The binder covered a mostly helical surface of its target, a GrdX family protein from Synergistota, where hydrophobic patches and a short loop lay among charged side chains. All structures and binding outcomes here were computed rather than measured, so experiments might tell a different story.

Target sequence: MKGDRVILSNNPRIREGWRSCRWVDGDAAEVARQARDLIHRGWRFHCHPLAGSIRLLRNPFRTMILDQGGTPASPEQVAMAEEALRRLRAEDHAGVTEADGDDYALIDLDLVVRALGGPDSE

The starting design, a 79-residue minibinder: RRKLEDYRPYIDFDSFKRLFKSRIFRKILIAEYPEIDDEFFKDEKKIDELVKKLMKEQEEWFEELFEELMEILEEIERR

Predicted complex (target, then binder):
Amino acid sequence: MKGDRVILSNNPRIREGWRSCRWVDGDAAEVARQARDLIHRGWRFHCHPLAGSIRLLRNPFRTMILDQGGTPASPEQVAMAEEALRRLRAEDHAGVTEADGDDYALIDLDLVVRALGGPDSE
Amino acid sequence: RRKLEDYRPYIDFDSFKRLFKSRIFRKILIAEYPEIDDEFFKDEKKIDELVKKLMKEQEEWFEELFEELMEILEEIERR
């Protein structure tokens, strides 16, 4: 059995649904930055951090799923983390209304459900 | 040698169609395509054709990400 899983997210709907959620008080780029820190500590992305993101990089909410792996940090994982951070930093997420934000949060949730199953999945 | 499917998105045709139920996704499409309005989303055949186009675009985009990753890894191996 491999180690623990971290669900790194700034999306309130993810925080409500998964005990594994590590809350990020920040924007989507901050989620990617914290994921990069975990990658350097030996964690590995469960799936590509931008999976399902076509036309959705503007989504202010982002969830990244990592599995604790062995050490040392993988060059492949570092490369994926840097690319995700670069692409998310390039987007302007400002100006999202509360109603638009709720829809974006639901879209992010749907992608996580497709990747992991429903809330409280382990 | 890693393969594209190791990184594939978890979005299929039906998942893309669910995005069209999202108000914000419709707004994105209306902003990007001047010919699309609210009546567009009442036409199932037009919806299906756009979903197929978007799935192809997502596949092409993901292939670009995969090739960028492979180039980076190959450069590291040369050093």
């Amino acid at each position: 059995m491999k180690g623990d899983r971290v669900i790194l997210s700034n999306n309130p709907r993810i925080r409500e649904g998964w005990r594994s959620c590590r809350w990020v008080d920040g924007d989507a780029a901050e989620v990617a930055r914290q994921a990069r820190d975990l990658i350097h500590r030996g964690w590995r992305f469960h799936c590509h951090p931008l999976a399902g993101s076509i036309r959705l990089l503007r989504n202010p909410f982002r969830t990244m799923i990592l599995d604790q792996g062995g050490t040392p940090a993988s060059p492949e994982q570092v490369a994926m983390a840097e690319e995700a951070l670069r692409r998310l930093r390039a987007e302007d997420h400002a100006g999202v209304t509360e109603a638009d934000g709720d829809d974006y949060a639901l879209i992010d949730l749907d992608l996580v459900v497709r990747a992991l199953g429903g809330p409280d999945s382990e | 040698r890693r393969k594209l499917e190791d990184y594939r998105p978890y979005i299929d045709f039906d998942s893309f169609k669910r995005l069209f139920k999202s108000r914000i996704f419709r707004k994105i499409l209306i902003a990007e395509y001047p010919e699309i309005d609210d009546e567009f989303f009442k036409d199932e055949k037009k919806i299906d054709e756009l979903v197929k186009k978007l799935m192809k675009e997502q596949e092409e985009w993901f292939e670009e990400l995969f090739e960028e990753l492979m180039e980076i890894l190959e450069e590291i191996e040369r050093r």

At the start, the binder's helix 3 met the target's acidic D100 and D103, while helix 2 lay near target I107, D110 and R114. Helices 1 and 5 shared the area around target H48, E76 and M80, and binder E32 and E57 both paired with target R55. Each mutant was made from the best design so far, the incumbent, and compared with it.

I'd call R18Y, in helix 2, neutral for predicted binding. The arginine had formed a salt bridge with target D110 but also sat near the like charge of target R114. Tyrosine simply rested against D110, so an attraction and a repulsion may have been removed together. The starting design remained the incumbent.

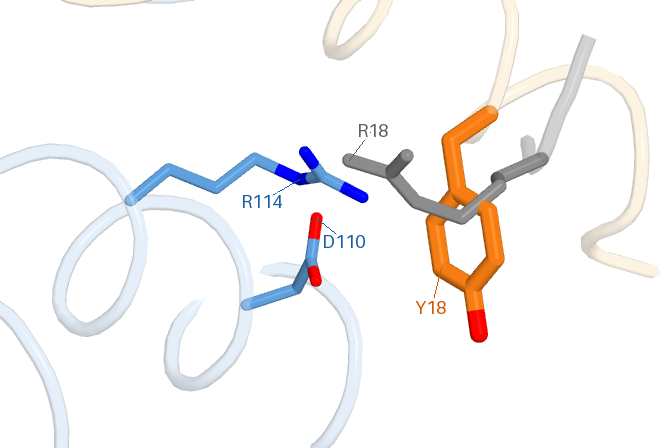
R18Y beside target D110 and R114, with the old side chain in gray, the new one in orange and target residues in blue. Throughout, dashed lines are the polar contacts of just the one model drawn; the text counts only contacts that most of the models share.

The mutant S15D, also in helix 2, was classed as affinity-enhancing in the predictions. Serine had only grazed target R114, whereas aspartate lay against it and formed a salt bridge. Giving that positive side chain a negative partner probably accounted for the gain, and S15D was carried forward.

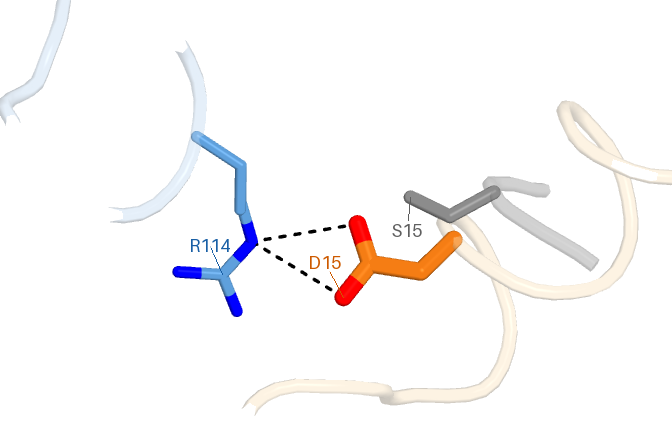
S15D beside target R114.

Judged against the new incumbent, E57K in helix 5 conferred greatly diminished predicted binding. Glutamate had made a salt bridge with target R55, while lysine merely brushed target I54. Reversing the charge removed an ion pair and likely made this part of the binder unwelcoming to the arginine.

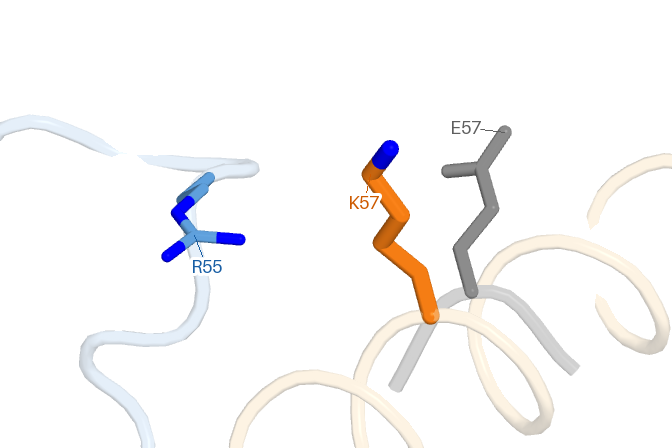
E57K beside target R55.

The I24R variant, altered in helix 3, lost predicted affinity. Isoleucine had nestled against target D100, D103 and Y104. Arginine kept Y104 but reached to target V96 and hydrogen-bonded to the target backbone at R58 and D92, and the binder shifted. The new bonds apparently did not repay the loss of a compact hydrophobic fit.

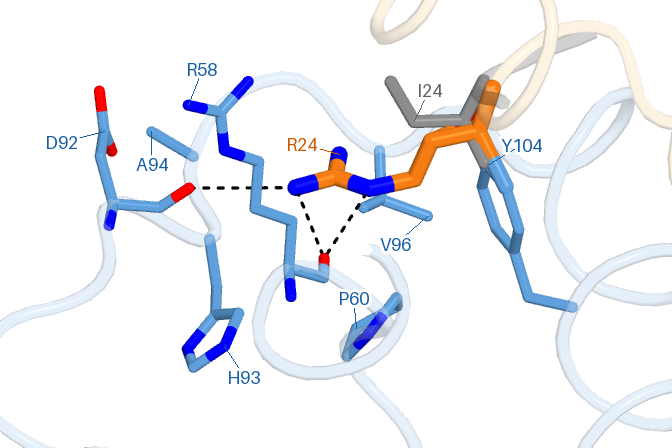
I24R with target R58, D92, V96 and Y104, the old binder laid onto the new pose.

With the loop swap P9L, the complex was expected to form less readily. Proline had touched target H48 and A51. Leucine touched target C47, A51 and A115 and made a backbone hydrogen bond with target G52. Proline restricts its own backbone, and that shaping of the loop may have mattered more than added reach.

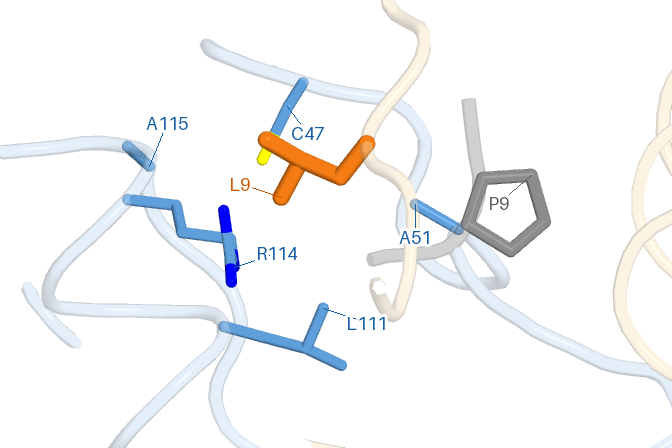
P9L with target C47, A51 and A115, the old binder laid onto the new pose.

What Q58I in helix 5 did to modelled binding was weaken it severely. Glutamine had lain against target S53 and hydrogen-bonded to the target backbone at G52 and I54. The mutant could not be placed reliably on the target, so its contacts were unknown, but an isoleucine side chain cannot make those bonds.

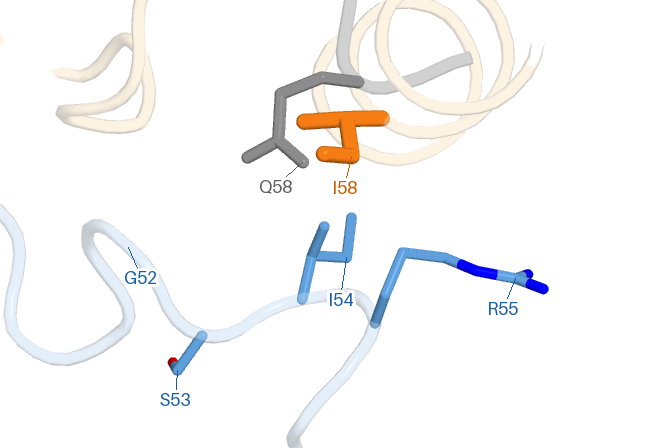
Q58I near target G52, S53, I54 and R55.

I'd call K27P, in helix 3, a heavy loser for predicted binding. Lysine had paired with target D100, and with proline no trustworthy arrangement of the complex emerged. Proline lacks both the charge and the backbone hydrogen that a helix uses, so it may have distorted the helix as well as removing a salt bridge.

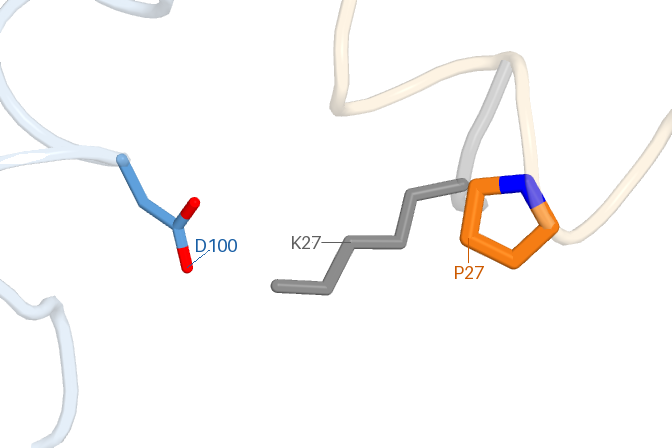
K27P near target D100.

For the mutant F62Q, in helix 5, the computed classification was affinity-enhancing. Neither the incumbent's phenylalanine nor the glutamine kept a consistent contact with the target, so direct contacts did not explain it. Elsewhere, binder L65 gained target L50 and binder I72 gained target E82 and R86, while some other contacts lapsed, suggesting a subtle resettling of the helix. The incumbent became S15D+F62Q.

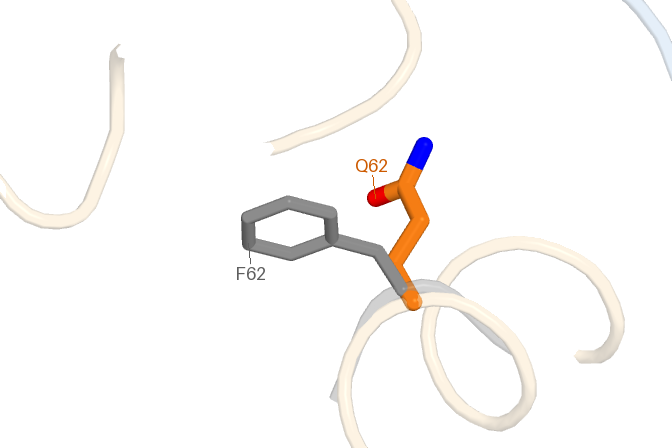
F62Q, with no target residue close enough to be drawn.

Set against that incumbent, R23P in helix 3 conferred far weaker predicted binding. Arginine had formed salt bridges with both target D100 and D103. Proline scarcely reached D100, and the binder moved on the target. The acidic patch seemed to need its positive partner, although proline's backbone constraint could also have contributed.

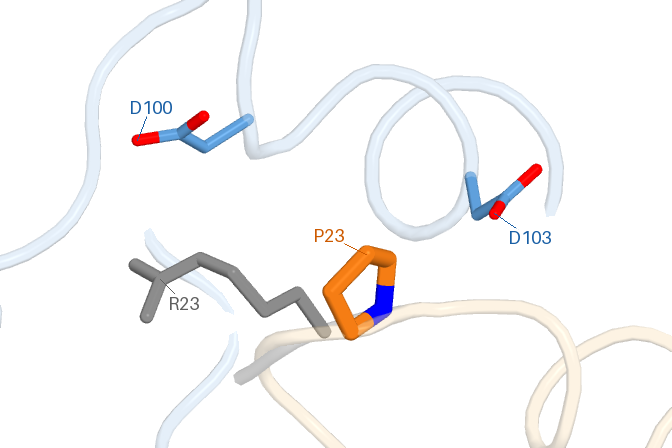
R23P with target D100 and D103, the old binder laid onto the new pose.

The P9W variant of the binder lost affinity in the model. In this incumbent the loop proline rested on target H48 and L50, while tryptophan rested on target H48 and A51. That small exchange explained little by itself, but as with leucine, losing proline's rigid ring was a plausible cost.

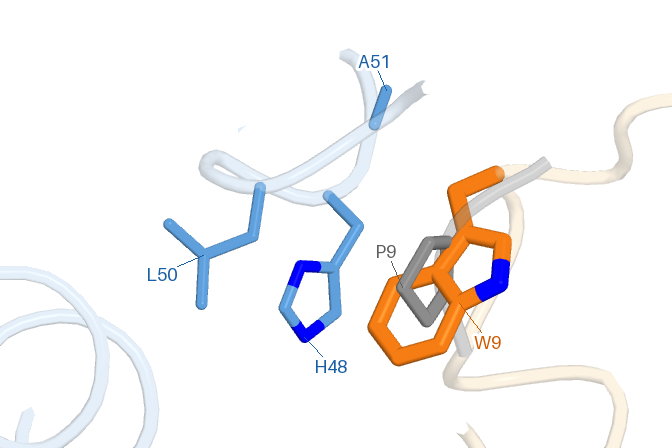
P9W beside target H48, L50 and A51.

When the binder underwent I11L, in the same loop, its complex was predicted to form less readily. Isoleucine had contacted target G52 and S53, and leucine kept only G52. Binder F25 and I28 also lost touch with target R55. The two side chains are equal in size, so the position of the branch probably mattered.

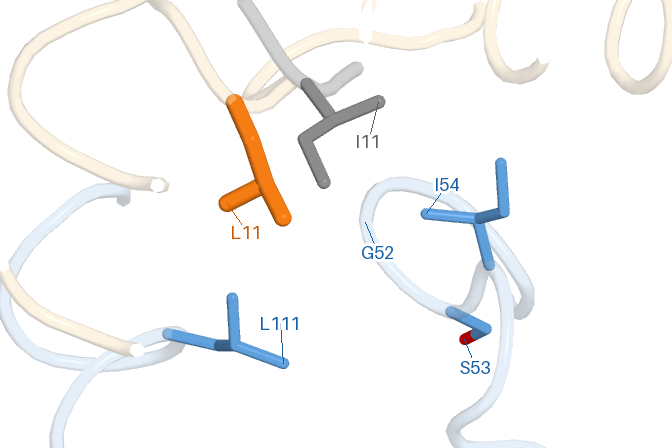
I11L near target G52, S53, I54 and L111.

What E75Q in helix 5 did to predicted binding was weaken it sharply. Glutamate had formed a salt bridge with target R86, whereas glutamine found no lasting partner, and some distant packing on target R55 and I107 disappeared too. Because glutamine has nearly the same shape, the missing charge was the likeliest cause.

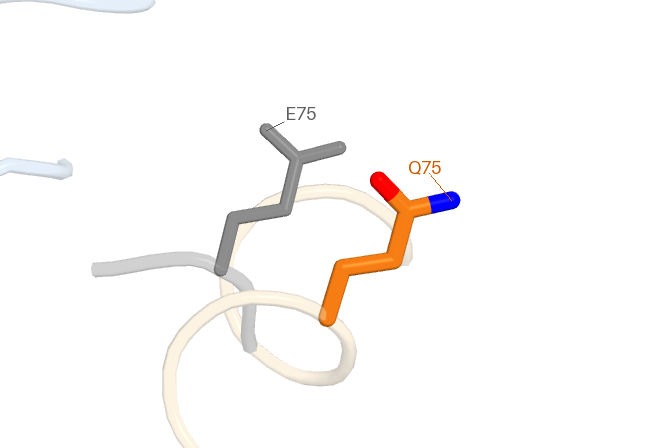
E75Q, the old binder laid onto the new pose, with no target residue close enough to be drawn.

I'd call I28W, in helix 3, a loser by a wide margin for computed binding. Tryptophan retained isoleucine's contacts with target R55, R58 and Y104, and even added a hydrogen bond to Y104. However, binder F25 and E32 stopped packing against target R55, and binder P9 lost target H48. The bulky ring may have crowded its neighbours out of position.

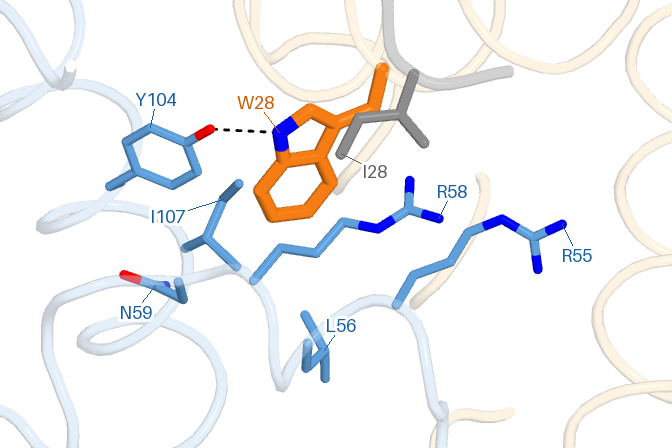
I28W among target R55, L56, R58 and Y104.

The mutant S22I, in the loop before helix 3, fell into the affinity-enhancing class by prediction. Serine had touched only target I107. Isoleucine spread across target D103, L106 and I107, and binder F25 reached I107 as well. A larger, nonpolar side chain presumably covered this hydrophobic patch better. The incumbent became S15D+S22I+F62Q.

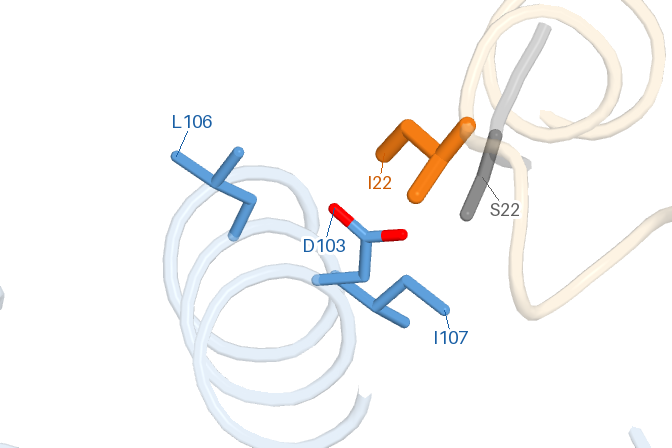
S22I beside target D103, L106 and I107.

Judged against this incumbent, a repeat of P9W conferred diminished predicted binding. The loop proline had contacted target H48, A51 and G52, of which tryptophan retained only A51. Binder I11 also lost target L111. Seeing the same outcome in two backgrounds supported the inference that a compact, rigid residue suited this spot.

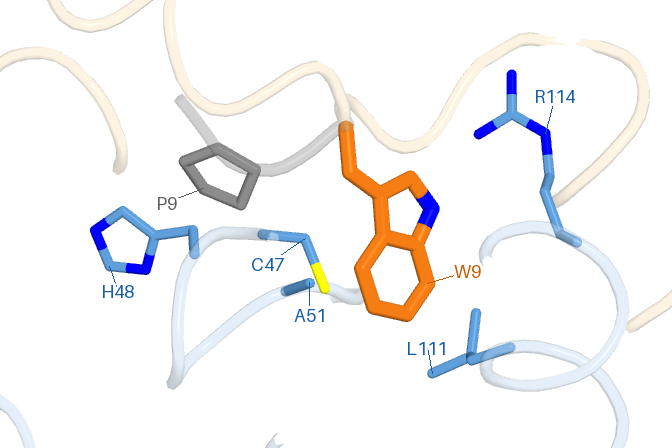
P9W with target C47, H48, A51 and L111, the old binder laid onto the new pose.

The L65H variant, altered in helix 5, lost computed affinity. Leucine had lain against target L50 and E83. Histidine stayed on E83 and hydrogen-bonded to it, but gave up L50. A polar bond, which must compete with water, was apparently poor compensation for that hydrophobic contact, and the incumbent stood.

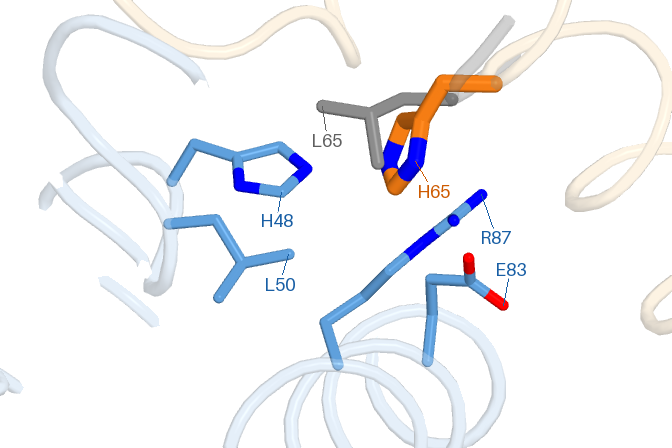
L65H near target H48, L50, E83 and R87.

The best design overall was S15D+S22I+F62Q, which had a confidently modelled interface and was predicted to bind far better than the start.

Its sequence: RRKLEDYRPYIDFDDFKRLFKIRIFRKILIAEYPEIDDEFFKDEKKIDELVKKLMKEQEEWQEELFEELMEILEEIERR

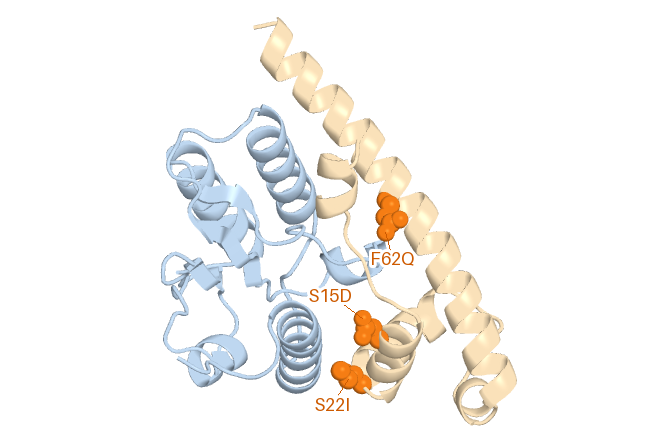
The whole final complex, with the target in pale blue, the binder in pale orange and the side chains changed by S15D+S22I+F62Q as orange spheres.

For this target, the predictions favored a binder that answered surface charges with their opposites. That meant acidic side chains at binder positions 15, 57 and 75, facing target R114, R55 and R86 respectively, and basic ones at 23 and 27, facing the patch formed by target D100 and D103. Binder position 18, which sat near both charges, tolerated tyrosine.

Between those ion pairs, the predictions favored hydrophobic side chains of moderate size and particular shape. In the binder these were isoleucine at 22 over target L106 and I107, isoleucines at 24 and 28 against target Y104, and leucine at 65 on target L50. The target loop around A51 and G52 was best served by binder P9, I11 and Q58. Glutamine was also preferred to phenylalanine at binder position 62, apparently for indirect reasons.

The predictions argued against removing or reversing the favored charges, placing proline at binder positions 23 or 27, replacing the loop proline with something larger, or putting tryptophan at binder position 28. They also argued against trading a good fit for a new hydrogen bond, since I24R, P9L, I28W and L65H all gained such bonds and all lost predicted affinity.